User: The surface covered here is mostly helical. It runs from A26 to Y42 on the target, then across L75, H74 and Q78 on another helix to Y93. The target is a DUF1320 domain-containing protein from Pedobacter sp., and the binder is a nanobody. Residues are numbered sequentially along each chain.
Target sequence: MFITKDDYLPQIKQNNLESMIQANPAILTSAEAMALDTLKSYLFDRYDTAKIFAATGTERNMHLVQCGVNLVLHLIYQRLPNHRIAPHVEAAYNETINFLERVADGKNGLDLPRRTNPKTGESQQTFRWGSEKKRSLI
Starting nanobody: QVQLVESGGGLVQPGGSLRLSCAASGFTFSSYFMNWYRQVPGQGLEWVTSISIFGSTYYADSVKGRFTVSRDNPKSTVSLQMNSLKPEDTGVYYCMALDARNLNNYHWGQGTQVTVSS

A model of the two together, with the target as the first chain:
């Protein structure tokens, strides 16, 4: 899976995460699915999201991993009794959304696989050039 | 105004089938995760299934292989086909729409009763 348990350590200790989901992996699985789909919704027009989120280990974009973690924690905190989201979780969520909006608007380019259609481009707004490194590998 | 209206609930015998539908209006349906939850008597609200804006489906372990969620974006509907129903599936089923780009923006339907009893 794109997000692993170790990826949460910068934000939350494992015992705290397990307590928040009450040792119920379906709570975490659903939150991770929603977080990944939110990420995909911002990237889909410009990037090959299937390739990006199939990456594992060091091949993953660690900024996107952190964005995913931030979204998951926001979703999980909403399920807590009194469901007040901790200020640092709310701030990380807002920073994540701001970053993703800039990527979706084309204001930030990412060095990630670009979306292409083998016959034609899937979107007129999708960049068809890659980085110099991608072009040299072909 | 936002509306989510569930339908298709009813009384059914164990092993039977029901199909729930949720009709949505007042928002851009294709931009929302669509979810089914249920309120089981004596228990809290339980997540049942989700369908993403890209059509990917996710199921609670208790319903995998028996329930199928689908969406029809042109008609702004999400459906839940429930097969091989068990008495423990009894409850009020709620449709919930969650904005994929604003996770604080969500809407609940009013619910539809499903009763699985001999």
């Amino acid at each position: 899976m794109f997000i692993t348990k170790d990826d949460y350590l910068p934000q939350i200790k494992q015992n705290n995460l397990e307590s928040m989901i009450q040792a119920n992996p379906a709570i975490l699985t659903s939150a991770e699915a929603m977080a990944l789909d939110t990420l995909k919704s911002y990237l889909f027009d410009r990037y090959d999201t299937a390739k990006i989120f199939a990456a594992t280990g060091t091949e993953r974009n660690m900024h996107l991993v952190q964005c995913g973690v931030n979204l998951v924690l926001h979703l999980i905190y909403q399920r807590l009794p009194n469901h007040r989201i901790a200020p640092h979780v709310e701030a990380a969520y807002n920073e994540t959304i701001n970053f993703l909006e800039r990527v979706a608007d084309g204001k930030n380019g990412l060095d990630l696989p670009r979306r292409t259609n083998p016959k034609t481009g899937e979107s007129q707004q999708t960049f068809r050039w890659g980085s110099e490194k991608k072009r040299s590998l072909i | 105004q936002v509306q989510l209206v569930e339908s298709g609930g009813g009384l059914v015998q164990p092993g039977g089938s029901l199909r729930l539908s949720c009709a949505a209006s007042g928002f851009t349906f294709s931009s929302y995760f669509m979810n089914w939850y249920r309120q089981v008597p004596g228990q809290g609200l339980e997540w049942v299934t989700s369908i993403s804006i890209f059509g990917s489906t996710y199921y609670a372990d208790s319903v995998k292989g028996r329930f199928t969620v689908s969406r029809d974006n042109p008609k702004s509907t999400v459906s839940l086909q429930m097969n091989s129903l068990k008495p423990e599936d009894t409850g009020v089923y709620y449709c919930m729409a969650l904005d994929a780009r604003n996770l604080n923006n969500y809407h609940w339907g009013q619910g539809t009763q499903v009763t699985v009893s001999s």
What holds the starting complex together?

Advisor: All the structures and binding outcomes discussed here are computed by models; none has been measured. In the starting model, binder F33 (CDR1) packs on target M34, D37 and T38, while CDR2 residues S52 and F54 meet D37 and K40/S41. In CDR3, A100 and R101 hydrogen-bond around T38 to Y42, L103 packs on L75 and Y93, and N104 hydrogen-bonds to H74. This design is the first incumbent.

User: Trial 1 is A100Y, in CDR3. What does the large ring do?

Advisor: A100Y is predicted to be deleterious, so the incumbent stays. A100 makes a backbone hydrogen bond to target T38, and with Y100 the model finds no dependable placement. The likely reason is size: a bulky ring replaces a single methyl group.

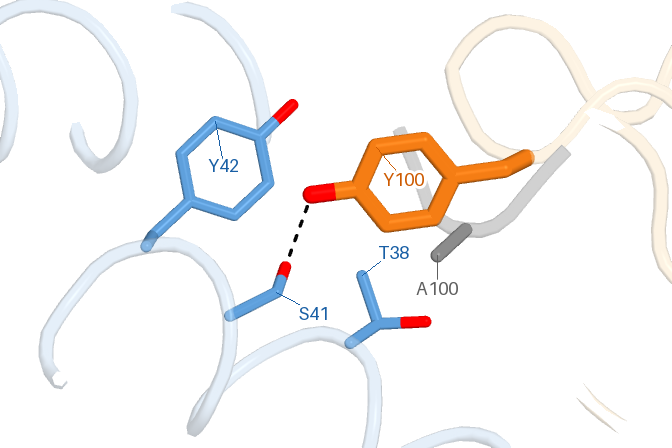
A100Y, with the old side chain in gray, the new one in orange and target residues T38, S41 and Y42 in blue. The close-ups each come from a single predicted structure, whose polar contacts are dashed; the text goes by what most predictions agree on, which may be fewer bonds.

User: Trial 2 is F54I, in CDR2, which keeps the residue hydrophobic but removes the ring. How does it fare?

Advisor: It is predicted to be strongly harmful, and the incumbent is unchanged. F54 packs on target K40 and S41, whereas the variant's pose is too uncertain to read contacts from. Perhaps the flat aromatic face suits the lysine and serine better than a smaller aliphatic chain.

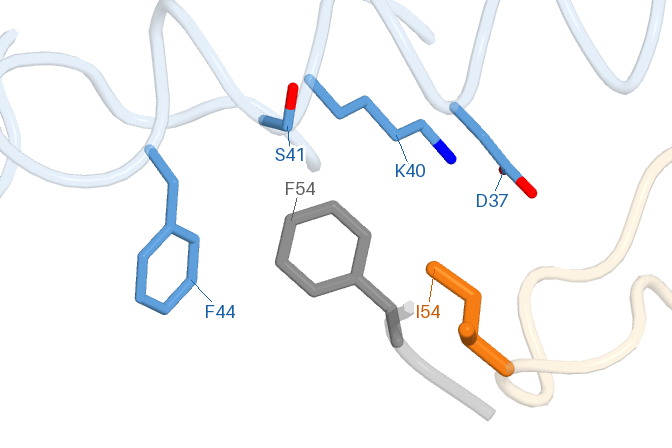
F54I beside target residues D37, K40, S41 and F44.

User: Trial 3 is R101N, in CDR3: a long, charged side chain becomes a short, neutral one. What happens?

Advisor: The mutation is predicted to be highly deleterious, and the incumbent holds. The R101 side chain hydrogen-bonds to the backbone of target S41 and the residue also packs on Y42, with a backbone hydrogen bond there too. N101 gives no reliable pose. Asparagine is probably too short to replace arginine's reach.

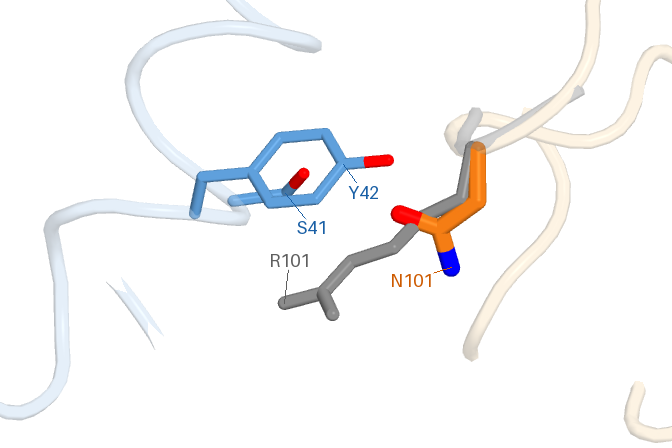
R101N laid onto the earlier design's pose, with target residues S41 and Y42.

User: Trial 4 is Y106E, near the end of CDR3. An aromatic residue becomes an acid; with what effect?

Advisor: Y106E is predicted to be strongly beneficial and becomes the new incumbent. Y106 had only slight contact with target Q78, while E106 forms a salt bridge with target R79. Opposite charges plausibly account for much of the gain. Elsewhere, binder L103 now packs on L71, although S52 loses its hydrogen bond to D37.

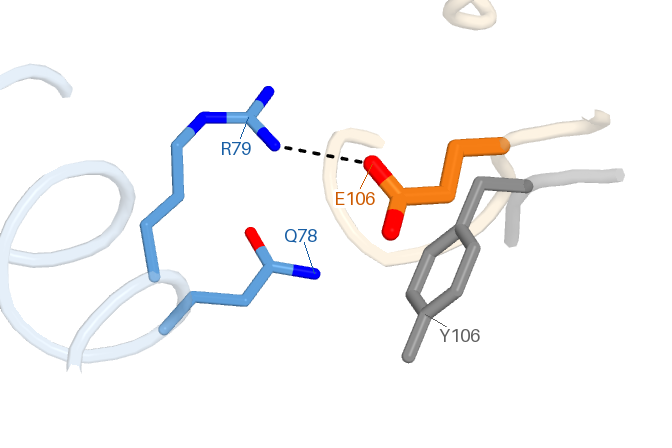
Y106E near target residues Q78 and R79.

User: Trial 5 adds N104F to that incumbent, putting a ring in CDR3 near target H74. Is it tolerated?

Advisor: No, it is predicted to be harmful, so the E106 design remains the incumbent. N104 hydrogen-bonds to target H74; F104 instead packs on H74, I85 and Y93, and E106 gains a hydrogen bond to Q78. The contacts look richer, so they do not explain the worse result.

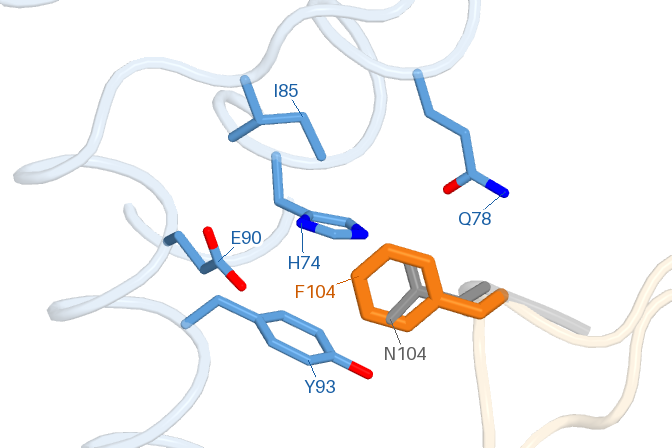
N104F among target residues H74, Q78, I85, E90 and Y93.

User: Trial 6 is R101N once more, now with E106 present. Does the new background change the answer?

Advisor: It does not: the mutation is again predicted to be severely deleterious, and the incumbent stands. R101 has the same contacts with target S41 and Y42 as before, and N101 again leaves the model without a trustworthy pose. The short, uncharged side chain remains the likeliest problem.

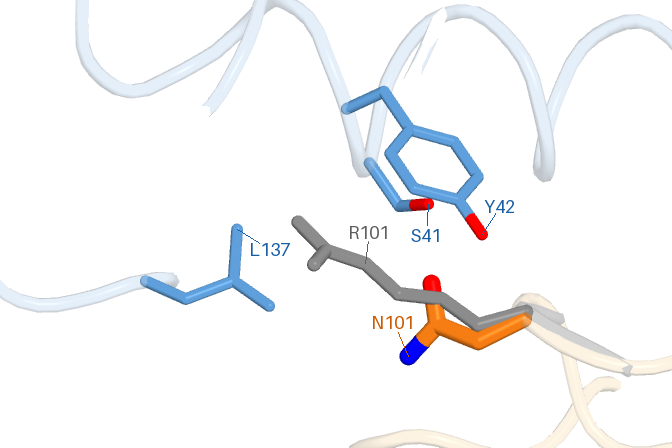
R101N in the E106 background, laid onto the earlier design's pose, with target residues S41, Y42 and L137.

User: Trial 7 is L103F, in the middle of CDR3, where L103 packs on target L71, L75 and Y93. What does a ring do there?

Advisor: L103F is predicted to be beneficial, and the design carrying F103 and E106 is the new incumbent. F103 keeps those contacts, adds T38, and retains its backbone hydrogen bonds to Q78 and Y93. A larger aromatic surface probably fills this greasy patch better. Nearby, S52 regains its hydrogen bond to D37 and E106 gains one to Q78, while L98 no longer packs on M34 and R101 trades its backbone bond to Y42 for a bond to S41.

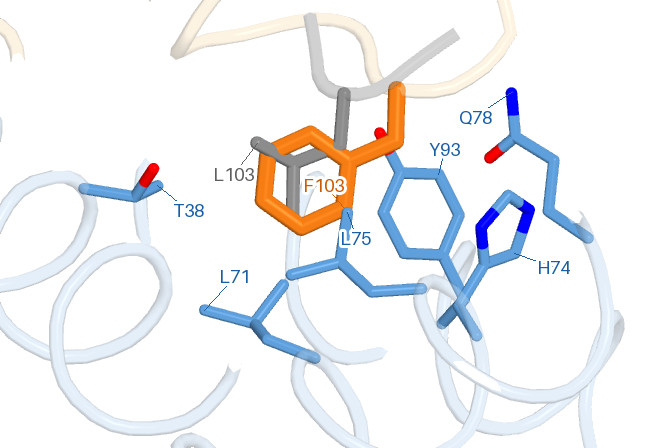
L103F against target residues T38, L71, H74, L75, Q78 and Y93.

User: Trial 8 is F33W, in CDR1, over target M34 and D37. Does a bigger aromatic help?

Advisor: This one is predicted to be deleterious, so F33 stays in the incumbent. W33 still packs on M34 and D37 and adds T38, so the contact list does not show what goes wrong. Tryptophan's extra bulk may be awkward here.

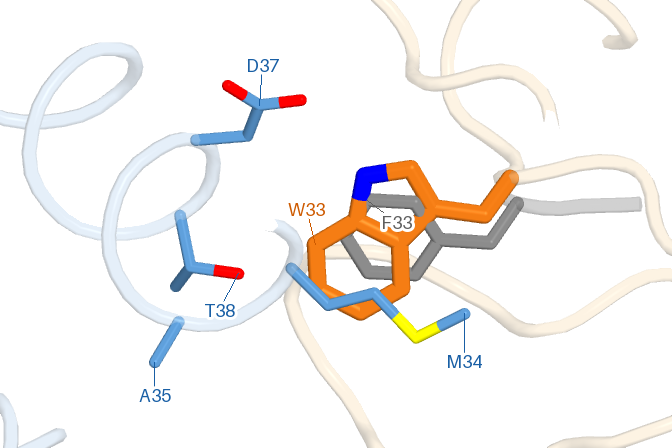
F33W over target residues M34, A35, D37 and T38.

User: Trial 9 is A100W, in CDR3, next to target T38. What is the prediction?

Advisor: A100W is predicted to be very harmful, and the incumbent is kept. A100 makes its backbone hydrogen bond to T38, but no credible pose emerges for W100. As with tyrosine, sheer size is the probable obstacle.

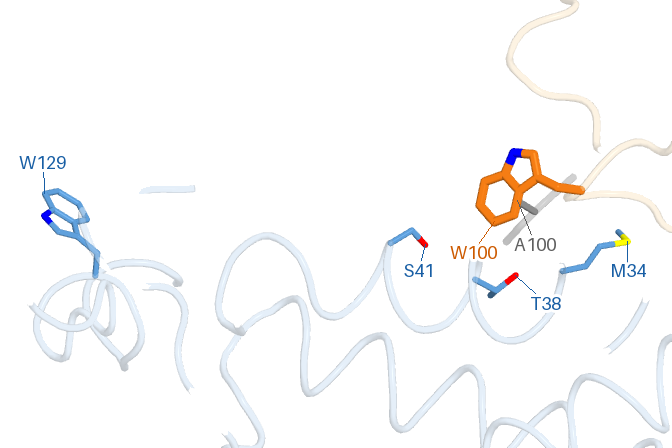
A100W near target residues M34, T38, S41 and W129.

User: Trial 10 returns to CDR1 with F33M, a flexible, unbranched chain in place of the ring. How does it do?

Advisor: F33M is predicted to be helpful, making the M33/F103/E106 design the new incumbent. M33 keeps its packing on target M34 and D37 and adds A33. Its slimmer, flexible chain may settle more easily among these residues. The neighbors shift too: W47 reaches T29, I53 makes a backbone hydrogen bond to D37, and F54 exchanges D37 for F44. The hydrogen bonds from S52 to D37 and from N104 to H74 disappear.

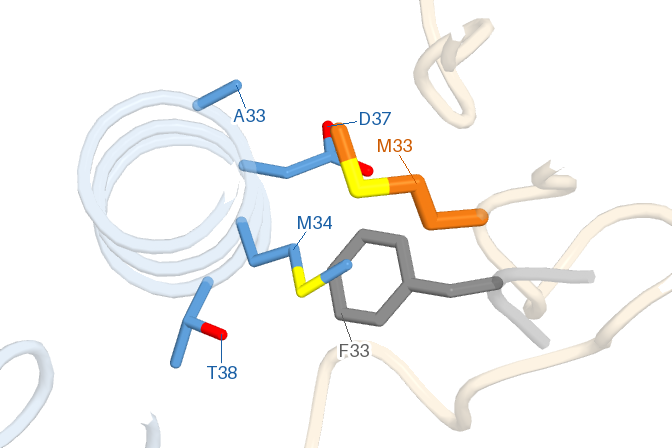
F33M with target residues A33, M34, D37 and T38.

User: Trial 11 is N104K, in CDR3, where N104 now has no steady contact. Does a positive charge matter?

Advisor: It is predicted to be neutral, and the incumbent keeps N104. K104 only grazes target E90, and R101 also packs on S41. The lysine's charge is suited to a glutamate, but so slight a contact probably adds little.

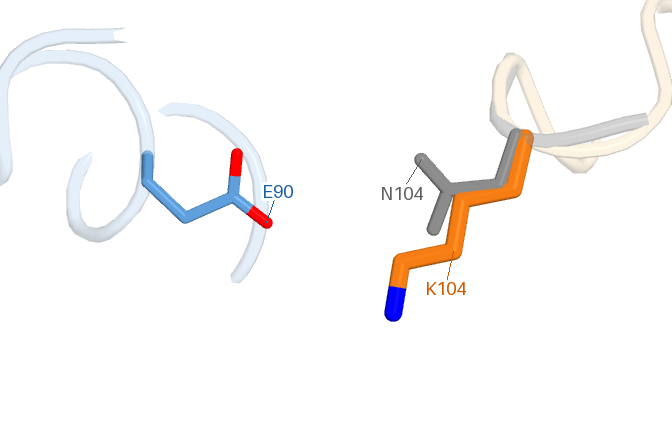
N104K near target residue E90.

User: Trial 12 is S52H, in CDR2, where a small serine lies close to target D37. Is histidine better?

Advisor: S52H is predicted to be strongly deleterious, so S52 remains. H52 packs on target A33, M34 and D37 and hydrogen-bonds to D37, yet the whole pose moves. M33 loses A33, W47 loses T29 and F54 loses F44, although N104 regains H74. The larger side chain may be displacing its neighbors, outweighing its own contacts.

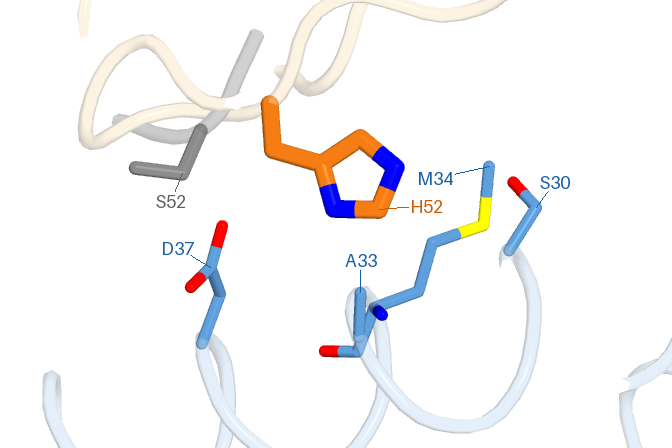
S52H beside target residues S30, A33, M34 and D37.

User: Trial 13 is I53N, the neighboring CDR2 position. What if this greasy residue becomes polar?

Advisor: The change is predicted to be extremely harmful, and the incumbent survives. I53 packs on target D37 and makes a backbone hydrogen bond to it; N53 yields no pose worth trusting. Loss of hydrophobic character is a reasonable suspect.

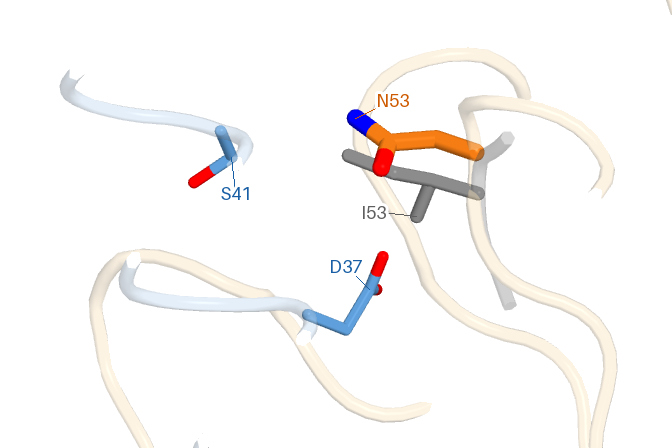
I53N near target residues D37 and S41.

User: Trial 14 is I53T, which keeps a branched shape but is smaller and more polar. Does that suffice?

Advisor: It is not enough: I53T is predicted to be severely deleterious, leaving I53 in the incumbent. Again the packing and backbone bond to target D37 give way to an unresolved placement. Like asparagine, threonine offers less hydrophobic surface than isoleucine.

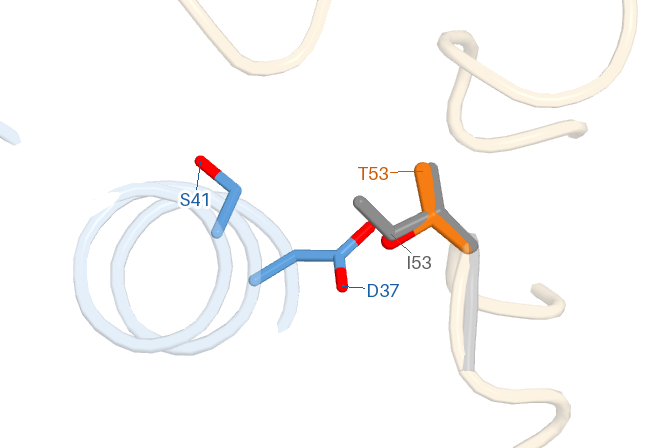
I53T laid onto the earlier design's pose, with target residues D37 and S41.

User: Trial 15 is S50Y, at the start of CDR2, where serine just brushes target M34. What does tyrosine add?

Advisor: S50Y is predicted to be harmless but no improvement, so the incumbent retains S50. Y50 packs on target A33, M34 and D37 and hydrogen-bonds to D37. In exchange, M33 loses A33, I53 loses its packing on D37, and Y58 loses M1. The gains and losses may roughly cancel.

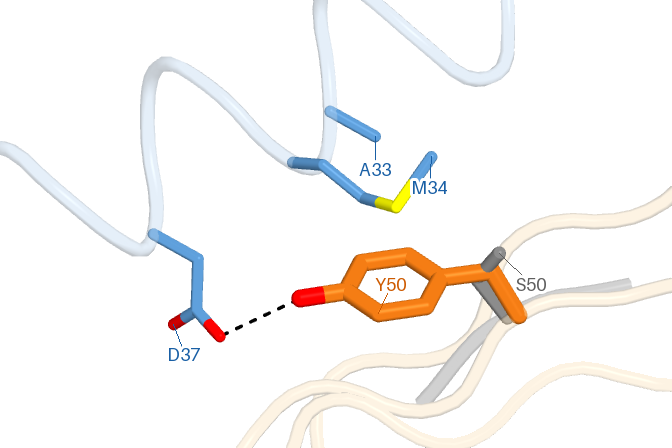
S50Y with target residues A33, M34 and D37.

User: Trial 16 is A100N, in CDR3, a smaller step up from alanine than either ring. Does it fit?

Advisor: A100N is predicted to be highly harmful, and A100 stays in the incumbent. The alanine's backbone hydrogen bond to target T38 is modelled clearly; N100 has no settled pose. Even this modest increase in size, with added polarity, seems unwelcome.

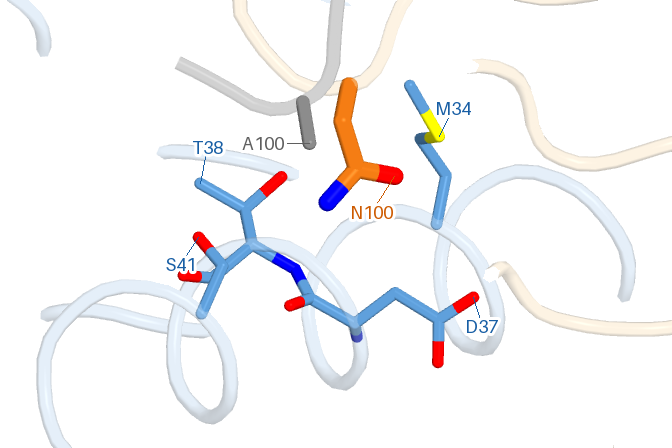
A100N near target residues M34, D37, T38 and S41.

User: Trial 17 is N102S, in CDR3, which shortens a side chain at the edge of target Y93. What follows?

Advisor: N102S is predicted to be deleterious, so the incumbent does not change. Both N102 and S102 merely skim Y93, and the one listed loss is F103's packing on target H74. That is thin evidence, and the contacts do not fully explain the result.

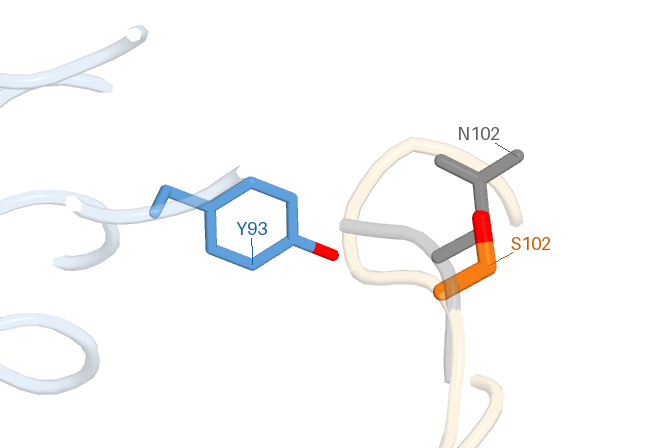
N102S beside target residue Y93.

User: Those are all the trials. Which design is best overall?

Advisor: The incumbent from trial 10, which combines F33M/L103F/Y106E, is predicted to be far better than the start.
Final nanobody: QVQLVESGGGLVQPGGSLRLSCAASGFTFSSYMMNWYRQVPGQGLEWVTSISIFGSTYYADSVKGRFTVSRDNPKSTVSLQMNSLKPEDTGVYYCMALDARNFNNEHWGQGTQVTVSS

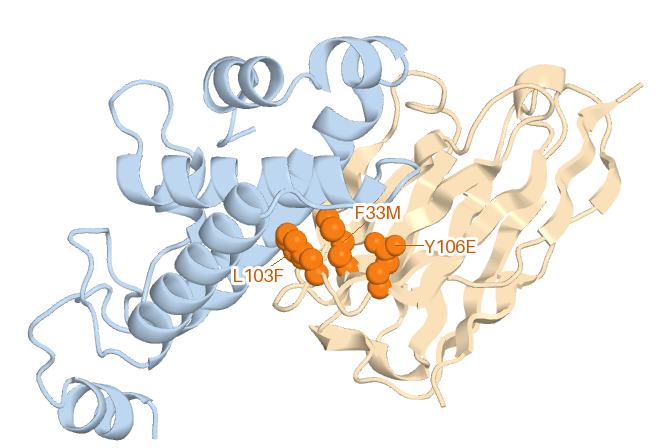
The whole final complex, with the target in pale blue, the binder in pale orange and the side chains that differ from the start as orange spheres.

User: What does this target want from a binder?

Advisor: The predictions favor a hydrophobic CDR3 center, with F103 across target T38, L71, H74, L75 and Y93, flanked by an acid at 106 to pair with R79. At 101 they favor a long, positively charged arginine reaching S41 and Y42, and at 100 a small alanine beside T38; every larger residue tried there fares worse.

Over the first helix, they favor flexible methionine at 33 rather than phenylalanine or tryptophan, isoleucine at 53 rather than a polar residue, and aromatic phenylalanine at 54 over K40, S41 and F44. Position 52 is best left as a small serine, while 50 tolerates tyrosine without gain. At 104, lysine is neutral and phenylalanine unfavorable; at 102, asparagine is preferred to serine, for reasons that remain unclear.

Avoid bulk at 100 and the loss of arginine at 101. Nor should contacts simply be counted: F104, W33 and H52 all gain packing, yet are predicted to be worse.